We are designing against a winged helix-turn-helix domain-containing protein from bacteria, and the binder is an antibody Fv.

Target sequence: MHMKTGEMAGEIWQALSSKGPLTLSTLMNETEEDYTVLLMGLGWLLREDKIKVEKKGKAWSISLK

Starting binder, VH and VL: VH: EVQLQQFGAELVKPGASVKISCKASGYTYTIYTTDWVKQSHGKSLEWIGDISSYDDEIVYNQKFKGKATLTVDKSSSTAYMELRSLTSEDTAIYYCARWDPLLKTHWGQGTSVTVSS VL: DIVMTQSPSSLSVSAGEKVTMSCKSSQSVDKLDPGFPALAWYQQKPGQPPKLLISGATIRASGVPDRFTGSGSGTDFTLTISSVQAEDLAVYYCQNFEKYTVTFGAGTKLELK

A model of the two together, with the target as the first chain:
Amino acid sequence: MHMKTGEMAGEIWQALSSKGPLTLSTLMNETEEDYTVLLMGLGWLLREDKIKVEKKGKAWSISLK
Amino acid sequence: EVQLQQFGAELVKPGASVKISCKASGYTYTIYTTDWVKQSHGKSLEWIGDISSYDDEIVYNQKFKGKATLTVDKSSSTAYMELRSLTSEDTAIYYCARWDPLLKTHWGQGTSVTVSS
Amino acid sequence: DIVMTQSPSSLSVSAGEKVTMSCKSSQSVDKLDPGFPALAWYQQKPGQPPKLLISGATIRASGVPDRFTGSGSGTDFTLTISSVQAEDLAVYYCQNFEKYTVTFGAGTKLELK
């Protein structure tokens, strides 16, 4: 679990670094991983204070800090 | 999966207020919104507003601003909606729903509010 | 607010037939996230809460049968049921969540002959 979470966090970070802000739906499509793993990776980055989460309408936009 | 529990019926008099609850149980995410929706008999669904779990921000449908007040008690995992100055136009079923971070929704069974003189 | 217009208001079909219903929005609902249009479809059976069928215009919710297909983009969306079954008798609503407010269509009632 920790290895999978850390790898997902790295993929999320790389996507945000190269493409700028992304929504959760786009991240799910880009990583093609199980959404549970995606949410764990996001949780990791939030706890490490690496990302900002912003609600835009009902969508959740994610960007690097 | 998250389950949302609402209680079935409230009979109230015009001019009164009512506060209805929505208790969450089961597995859930840390990022979500809790939403309230009105459905009058034989009519479509009207969104009342939501509360964000992330920043506690509340967004109201302008139509319900002043009529509805949304609150949460995080220690009991319970959301509340208070409707004030009730009239017969407030007679409806009121649903709570939870919007998860993947924009999927989970719904309670609804609370029927009947405003009768 | 974005107005959601559904058509037809009701459909009467035989079991096994294909049905298609329309949802049109007064403004684009895919500007915030083109990869995930702010459009959902709900099924509501009598005496029950709405049940999410499809979100992001095309993505089936967990447990929703393959016979339900969502399509469309921009302002023009379609729900298709490839082979209607008895348990599909319901009102179907489209929902917009593109902006900070959420709006629903008036619904399409599906009846069996």

The structures and the binding outcomes alike are computed, not measured, so experiments could tell a different story.

## Trial 1: VH P101S

We begin in CDR-H3, counting residues sequentially along each chain as shown. The mutation is P101S in VH. In the starting design, Pro101 packs against target Leu39.

With serine there, predicted binding is weaker, so the working design stays as it is. The model doesn't settle on a confident placement for Ser101, so we have no reliable new contacts to read. A likely reason is that serine, small and polar, offers less to a greasy leucine than proline does.

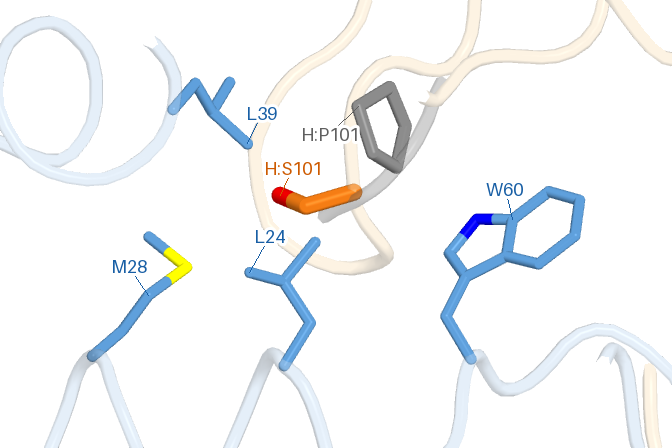
VH P101S in close-up, with the old side chain in gray, the new one in orange and target residues Leu24, Met28, Leu39 and Trp60 in blue. The close-ups each come from a single predicted structure, whose polar contacts are dashed; the text follows the consensus of the predictions, so the two can differ.

## Trial 2: VH Y29I and VH D35E

Now two mutations in CDR-H1. VH Tyr29 hydrogen-bonds to target Tyr35 and packs on both Tyr35 and Leu39. VH Asp35 forms a salt bridge with target Lys58. Y29I removes an aromatic ring and its hydroxyl, while D35E keeps the negative charge on a longer side chain.

The modelled interaction gets weaker, and neither mutation is kept. Neither new side chain is placed with confidence. Isoleucine cannot make the side-chain hydrogen bond that tyrosine made, which may be part of the loss, but the two mutations came together and we can't divide the blame.

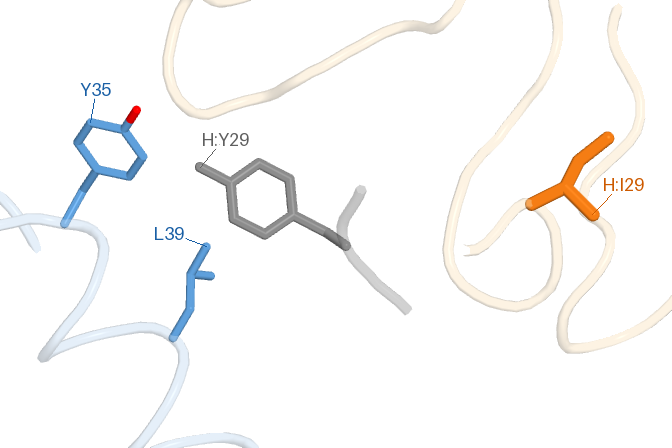
VH Y29I laid onto the earlier design's pose, beside target Tyr35 and Leu39.

## Trial 3: VH T30I and VH S52D

This trial pairs T30I in CDR-H1 with S52D in CDR-H2. VH Thr30 has no steady contact with the target. VH Ser52 only brushes target Lys55 and Trp60.

Predicted binding is stronger, and both mutations go into the working design. Ile30 still finds no steady contact. Asp52, however, now packs against target Lys55 and forms a salt bridge with it. Placing a negative charge beside a lysine is the plausible source of the gain, though T30I was never tested alone.

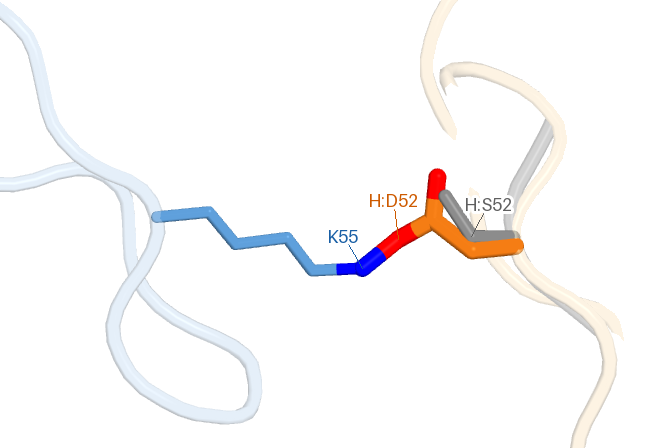
VH S52D beside target Lys55, with the old binder laid onto the new pose.

## Trial 4: VL K99D

We cross to the light chain and CDR-L3. The mutation is K99D, a full reversal of charge. VL Lys99 does little more than graze target Gly57 and Lys58.

Predicted binding is essentially unchanged, and the mutation is not carried forward. Asp99 grazes the same two residues. You might hope for a salt bridge with Lys58, but none appears in the model. With so little contact on either side of the swap, this position probably has little say.

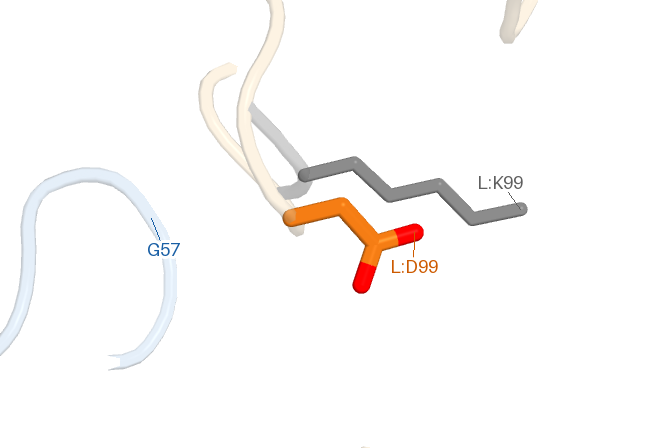
VL K99D in close-up, beside target Gly57.

## Trial 5: VL G35F

In CDR-L1, G35F replaces the smallest residue with a large aromatic one. VL Gly35 has only slight contact with target Thr26.

The modelled interaction gets stronger, and Phe35 joins the working design. It packs on target Lys19, Leu22 and Thr26, and nearby VL Asp33 now packs on Leu22 as well. Because this mutation was made alone, the gain belongs to it. The likely reason is size: a bulky, hydrophobic side chain covers target surface that glycine, with no side chain to speak of, leaves open.

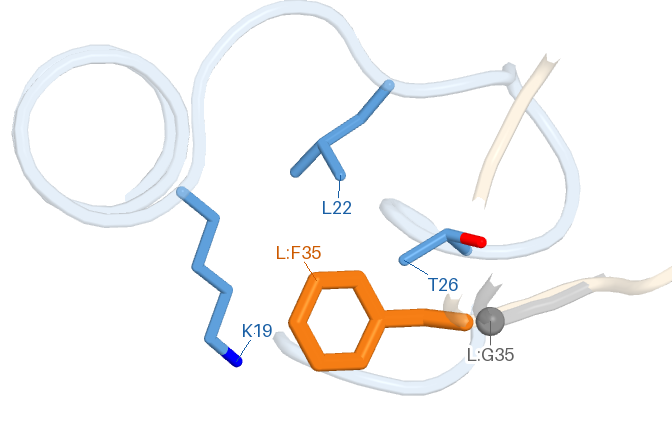
VL G35F with target Lys19, Leu22 and Thr26.

## Trial 6: VH P101A and VL L32N

Back to VH position 101, this time with P101A, paired with L32N in CDR-L1. In the current working design, VH Pro101 packs on target Tyr35, and VL Leu32 packs on target Lys56.

Predicted binding is weaker, and the working design stands. VH Ala101 makes only light contact with target Leu24, Ser25 and Tyr35. VL Asn32 still packs on Lys56, and the side chain of VL Tyr100 gains a hydrogen bond to the backbone of Lys55. Alanine's smaller size may explain the thinner contact at 101, but the pairing leaves the cause open.

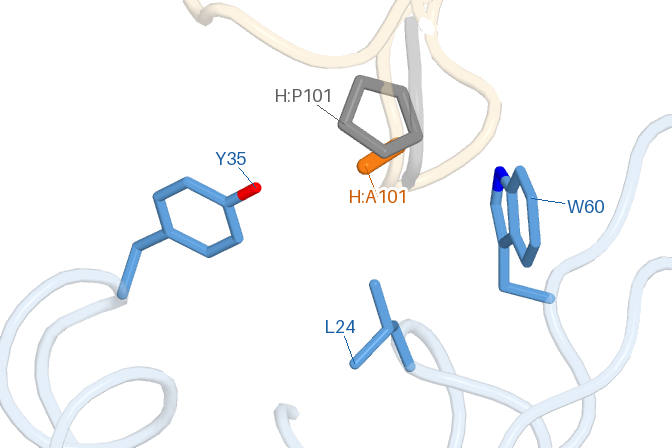
VH P101A with target Leu24, Tyr35 and Trp60.

## Trial 7: VH L103R and VL L32F

Next comes L103R in CDR-H3, together with L32F in CDR-L1. VH Leu103 packs on target Lys58 and Ala59, and VL Leu32 again sits against Lys56.

The modelled interaction gets much weaker, and both mutations are dropped. VH Arg103 turns up at target Ser25, packing and hydrogen-bonding there, while VL Phe32 stays on Lys56. VH Asp55 gains a salt bridge with Lys55, and VH Pro101 packs on Met28. Against that, VH Leu102 loses its packing on Leu24 and Tyr35 and its backbone hydrogen bond to Ser25. A positive arginine is probably a poor replacement for leucine next to target Lys58, although L32F shares the trial.

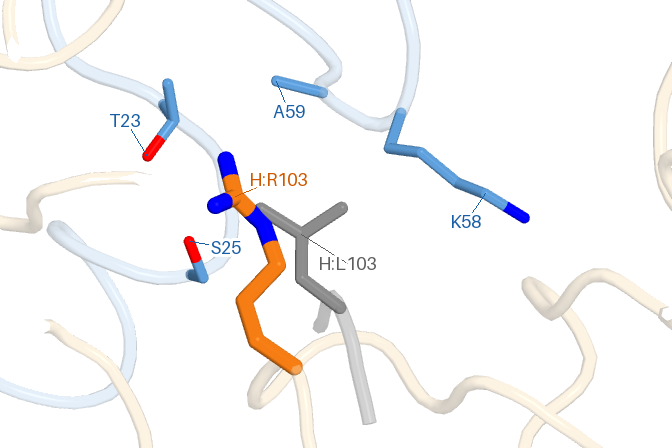
VH L103R with target Thr23, Ser25, Lys58 and Ala59.

## Trial 8: VH Y54N and VH L102Y

Two heavy-chain loops change at once: Y54N in CDR-H2 and L102Y in CDR-H3. VH Tyr54 packs on target Trp60. VH Leu102 packs on target Leu24, Met28 and Tyr35, and its backbone hydrogen-bonds to Ser25.

Predicted binding is weaker, so the working design keeps both original residues. Asn54 scarcely reaches Trp60. Tyr102 packs on Met28 and Asn29 but gives up Leu24, Tyr35 and the backbone hydrogen bond. Other contacts shift too: VH Ile30 picks up Tyr35 and Leu39, while VH Ile31 trades its packing on Trp60 for a backbone hydrogen bond to Tyr35. In VL, Asp33 loses Leu22 and Phe35 loses Thr26. One plausible factor is that asparagine lacks the ring tyrosine offered to tryptophan, but the trial doesn't isolate it.

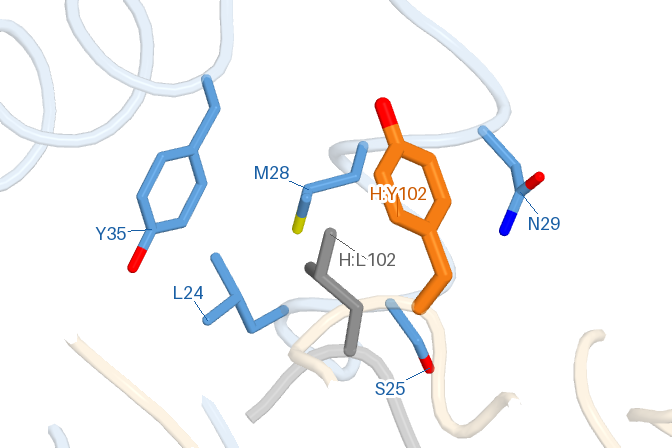
VH L102Y with target Leu24, Ser25, Met28, Asn29 and Tyr35.

## Trial 9: VH T33V and VL D30K

Here T33V in CDR-H1 joins D30K in CDR-L1. VH Thr33 hydrogen-bonds to target Lys58. VL Asp30 has no steady contact.

The modelled interaction gets stronger, and both mutations enter the working design. Val33 gives up the hydrogen bond and packs on Lys58 instead; Lys30 still touches nothing steadily. Around them, VH Tyr54 now packs on Lys55, VL Asp33 on Thr26 and VL Ile59 on Asn29. Some light-chain packing disappears: Leu32 on Lys56, Phe97 on Lys58 and Tyr100 on Gly57. Valine's hydrophobic side chain may suit the carbon chain of Lys58, but with contacts moving both ways, that is a tentative reading.

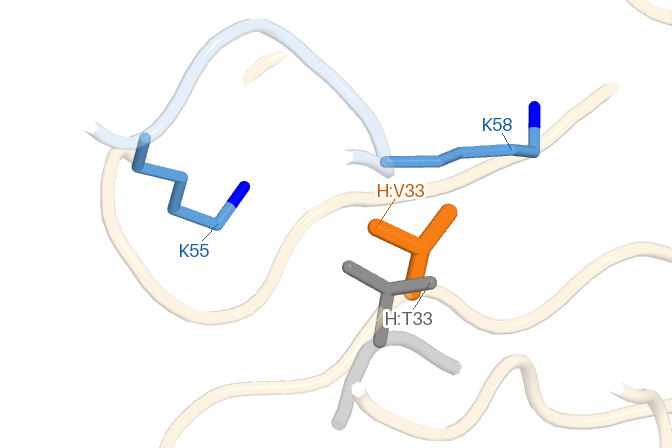
VH T33V with target Lys55 and Lys58.

## Trial 10: VH L102E and VL I59M

VH position 102 comes up again, with L102E, alongside I59M in CDR-L2. VH Leu102 packs on target Leu24, Met28 and Tyr35, with its backbone hydrogen-bonded to Ser25. VL Ile59 packs on Asn29.

Predicted binding is weaker, and neither mutation is kept. Glu102 holds on to the backbone hydrogen bond and the packing on Tyr35, but no longer packs on Leu24 or Met28. VL Met59 still packs on Asn29. A charged side chain is a poor match for leucine and methionine, which probably contributes to the loss.

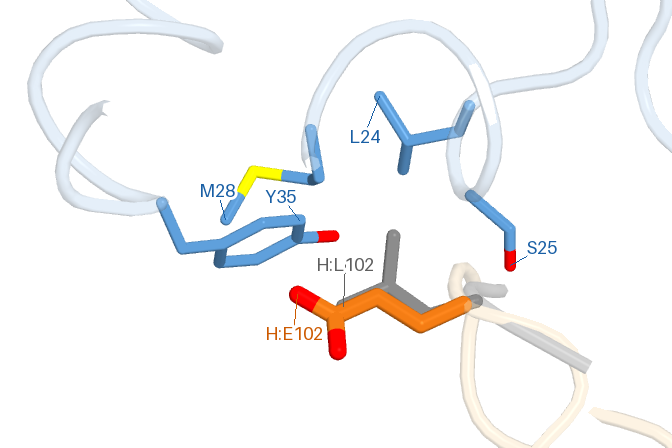
VH L102E with target Leu24, Ser25, Met28 and Tyr35.

## Trial 11: VH L103K and VL D33N

L103K in CDR-H3 is paired with D33N in CDR-L1. VH Leu103 packs on target Lys58 and Ala59. VL Asp33 is a busy residue: it packs on Leu22, Thr23 and Thr26, and its side chain hydrogen-bonds to both threonines and to the backbone of Thr23.

The modelled interaction gets much weaker, and the working design is unchanged. Neither new residue has a trustworthy placement. Lysine at 103 would bring a positive charge towards target Lys58, a likely source of trouble, but we can't say how much D33N adds.

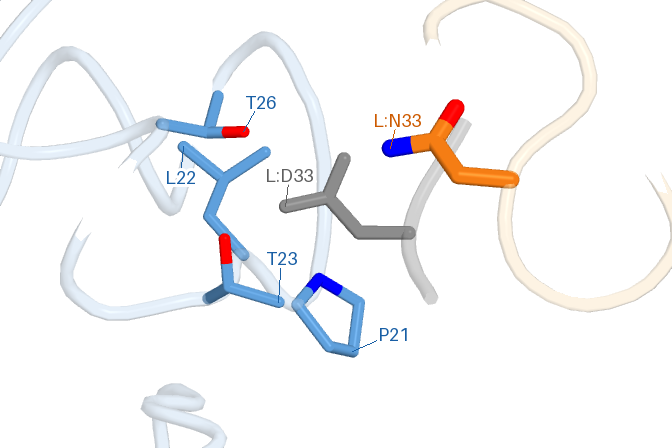
VL D33N laid onto the earlier design's pose, with target Pro21, Leu22, Thr23 and Thr26.

## Trial 12: VH L102N and VH L103W

Both neighbouring leucines in CDR-H3 change together. VH Leu102 covers target Leu24, Met28 and Tyr35 and makes the backbone hydrogen bond to Ser25; VH Leu103 packs on Lys58 and Ala59. L102N introduces polarity, and L103W introduces bulk.

Predicted binding is much weaker, and both leucines stay. The model places neither replacement confidently. Asparagine is too polar to be a natural partner for Leu24 and Met28, and tryptophan may simply be too large for leucine's place, but the trial can't rank those two problems.

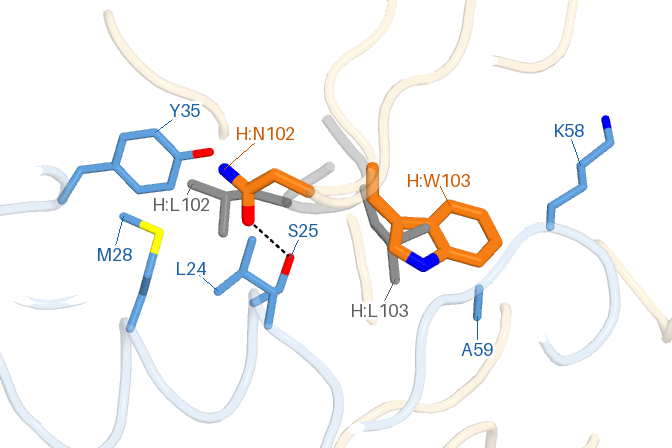
VH L102N and L103W with target Leu24, Ser25, Met28, Tyr35, Lys58 and Ala59.

## Trial 13: VH D52H

A single mutation now, at a position we have already met: D52H in CDR-H2. VH Asp52 holds a salt bridge with target Lys55.

The modelled interaction gets much weaker, and Asp52 remains. His52 only skims Lys55 and Gly57. VH Asp55 picks up a salt bridge with Lys55, yet that doesn't rescue the prediction. The likely reason is the lost negative charge, since histidine cannot replace aspartate as a partner for lysine.

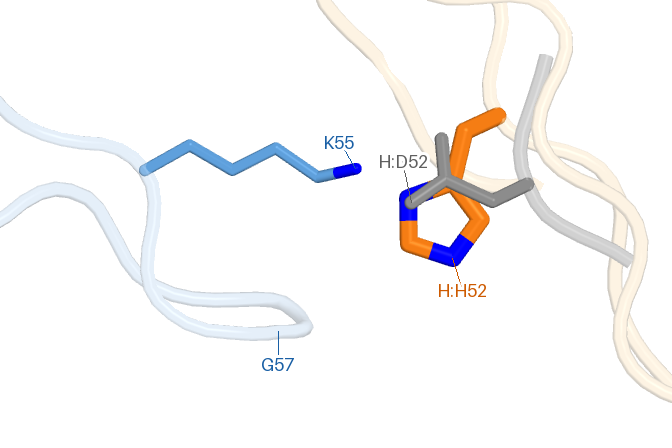
VH D52H with target Lys55 and Gly57.

## Trial 14: VH P101M and VL F36N

P101M in CDR-H3 is combined with F36N in CDR-L1. VH Pro101 now has only marginal contact with target Leu24, Tyr35 and Trp60. VL Phe36 packs on Ser25.

Predicted binding is weaker, and neither mutation is carried forward. Yet Met101 packs on Leu24 and Trp60, and VL Asn36 hydrogen-bonds to Thr23. There is also a salt bridge from VH Asp55 to Lys55, and packing by VH Leu103 on Ser25 and VL Leu32 on Ala59. The contacts don't explain this result.

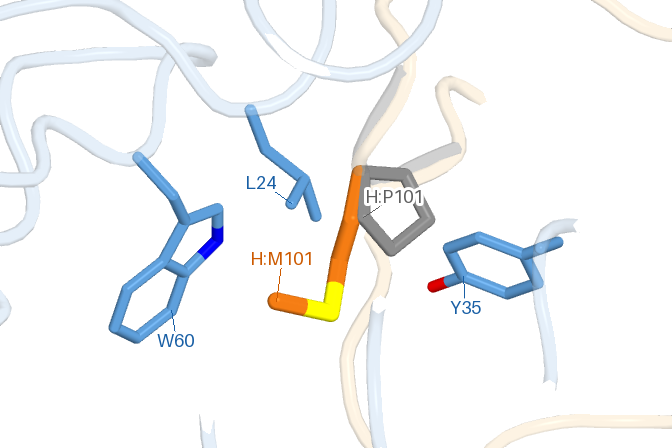
VH P101M with target Leu24, Tyr35 and Trp60.

## Trial 15: VL V102L

In CDR-L3, V102L exchanges one hydrophobic residue for a slightly larger one. VL Val102 barely meets target Lys58.

Predicted binding holds level, and valine stays. Leu102 has the same faint contact with Lys58, which fits so mild a change.

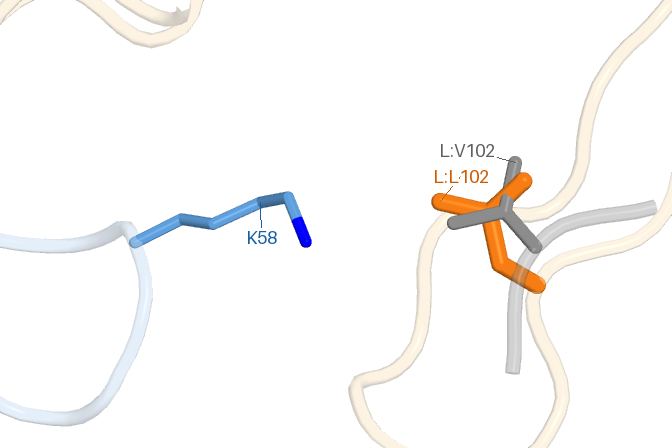
VL V102L beside target Lys58.

## The design we end with

The overall best is the working design from trial 9, carrying VH T30I, T33V and S52D with VL D30K and G35F. Its predicted binding is far stronger than the starting design's, on an interface modelled with moderate confidence.

Final binder, VH and VL: VH: EVQLQQFGAELVKPGASVKISCKASGYTYIIYVTDWVKQSHGKSLEWIGDIDSYDDEIVYNQKFKGKATLTVDKSSSTAYMELRSLTSEDTAIYYCARWDPLLKTHWGQGTSVTVSS VL: DIVMTQSPSSLSVSAGEKVTMSCKSSQSVKKLDPFFPALAWYQQKPGQPPKLLISGATIRASGVPDRFTGSGSGTDFTLTISSVQAEDLAVYYCQNFEKYTVTFGAGTKLELK

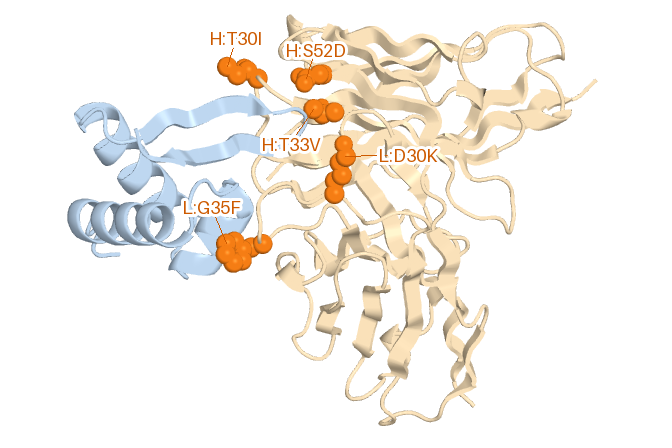
The whole final complex, with the target in pale blue, the binder in pale orange and the side chains that differ from the start as orange spheres.

## What this target wants from a binder

The predictions favor negative charge facing the target's lysines. VH Asp52 pairs with Lys55, and losing it to histidine is costly on its own. VH Asp35 and Asp50 pair with Lys58; lengthening Asp35 to glutamate coincides with weaker predicted binding, though Y29I came with it.

They also favor leucine at VH 102 and 103. Position 102 faces Leu24, Met28 and Tyr35, and tyrosine, glutamate and asparagine all appear in weaker designs. Position 103 sits on Lys58 and Ala59, where arginine, lysine and tryptophan all accompany large losses. Every one of those trials held a second mutation, so the pattern is suggestive, not proven. Beside them, proline is the best residue tried at VH 101: serine alone weakens the prediction, and alanine and methionine do no better in pairs.

In the light chain, a large aromatic at VL 35 is the clearest gain, covering Lys19, Leu22 and Thr26. VL Asp33, with its hydrogen bonds to Thr23 and Thr26, looks worth keeping, although its one replacement was tested beside L103K. Valine at VH 33 is a reasonable choice, with its share of the credit unsettled.

What to avoid, then, is positive charge at VH 103, polar or charged side chains at VH 102, and the loss of the acid at VH 52. VL 99 and 102 have little effect in the changes tried. And a new contact isn't a gain in itself: VH Asp55 reaches Lys55 in three trials, and predicted binding is weaker in all three.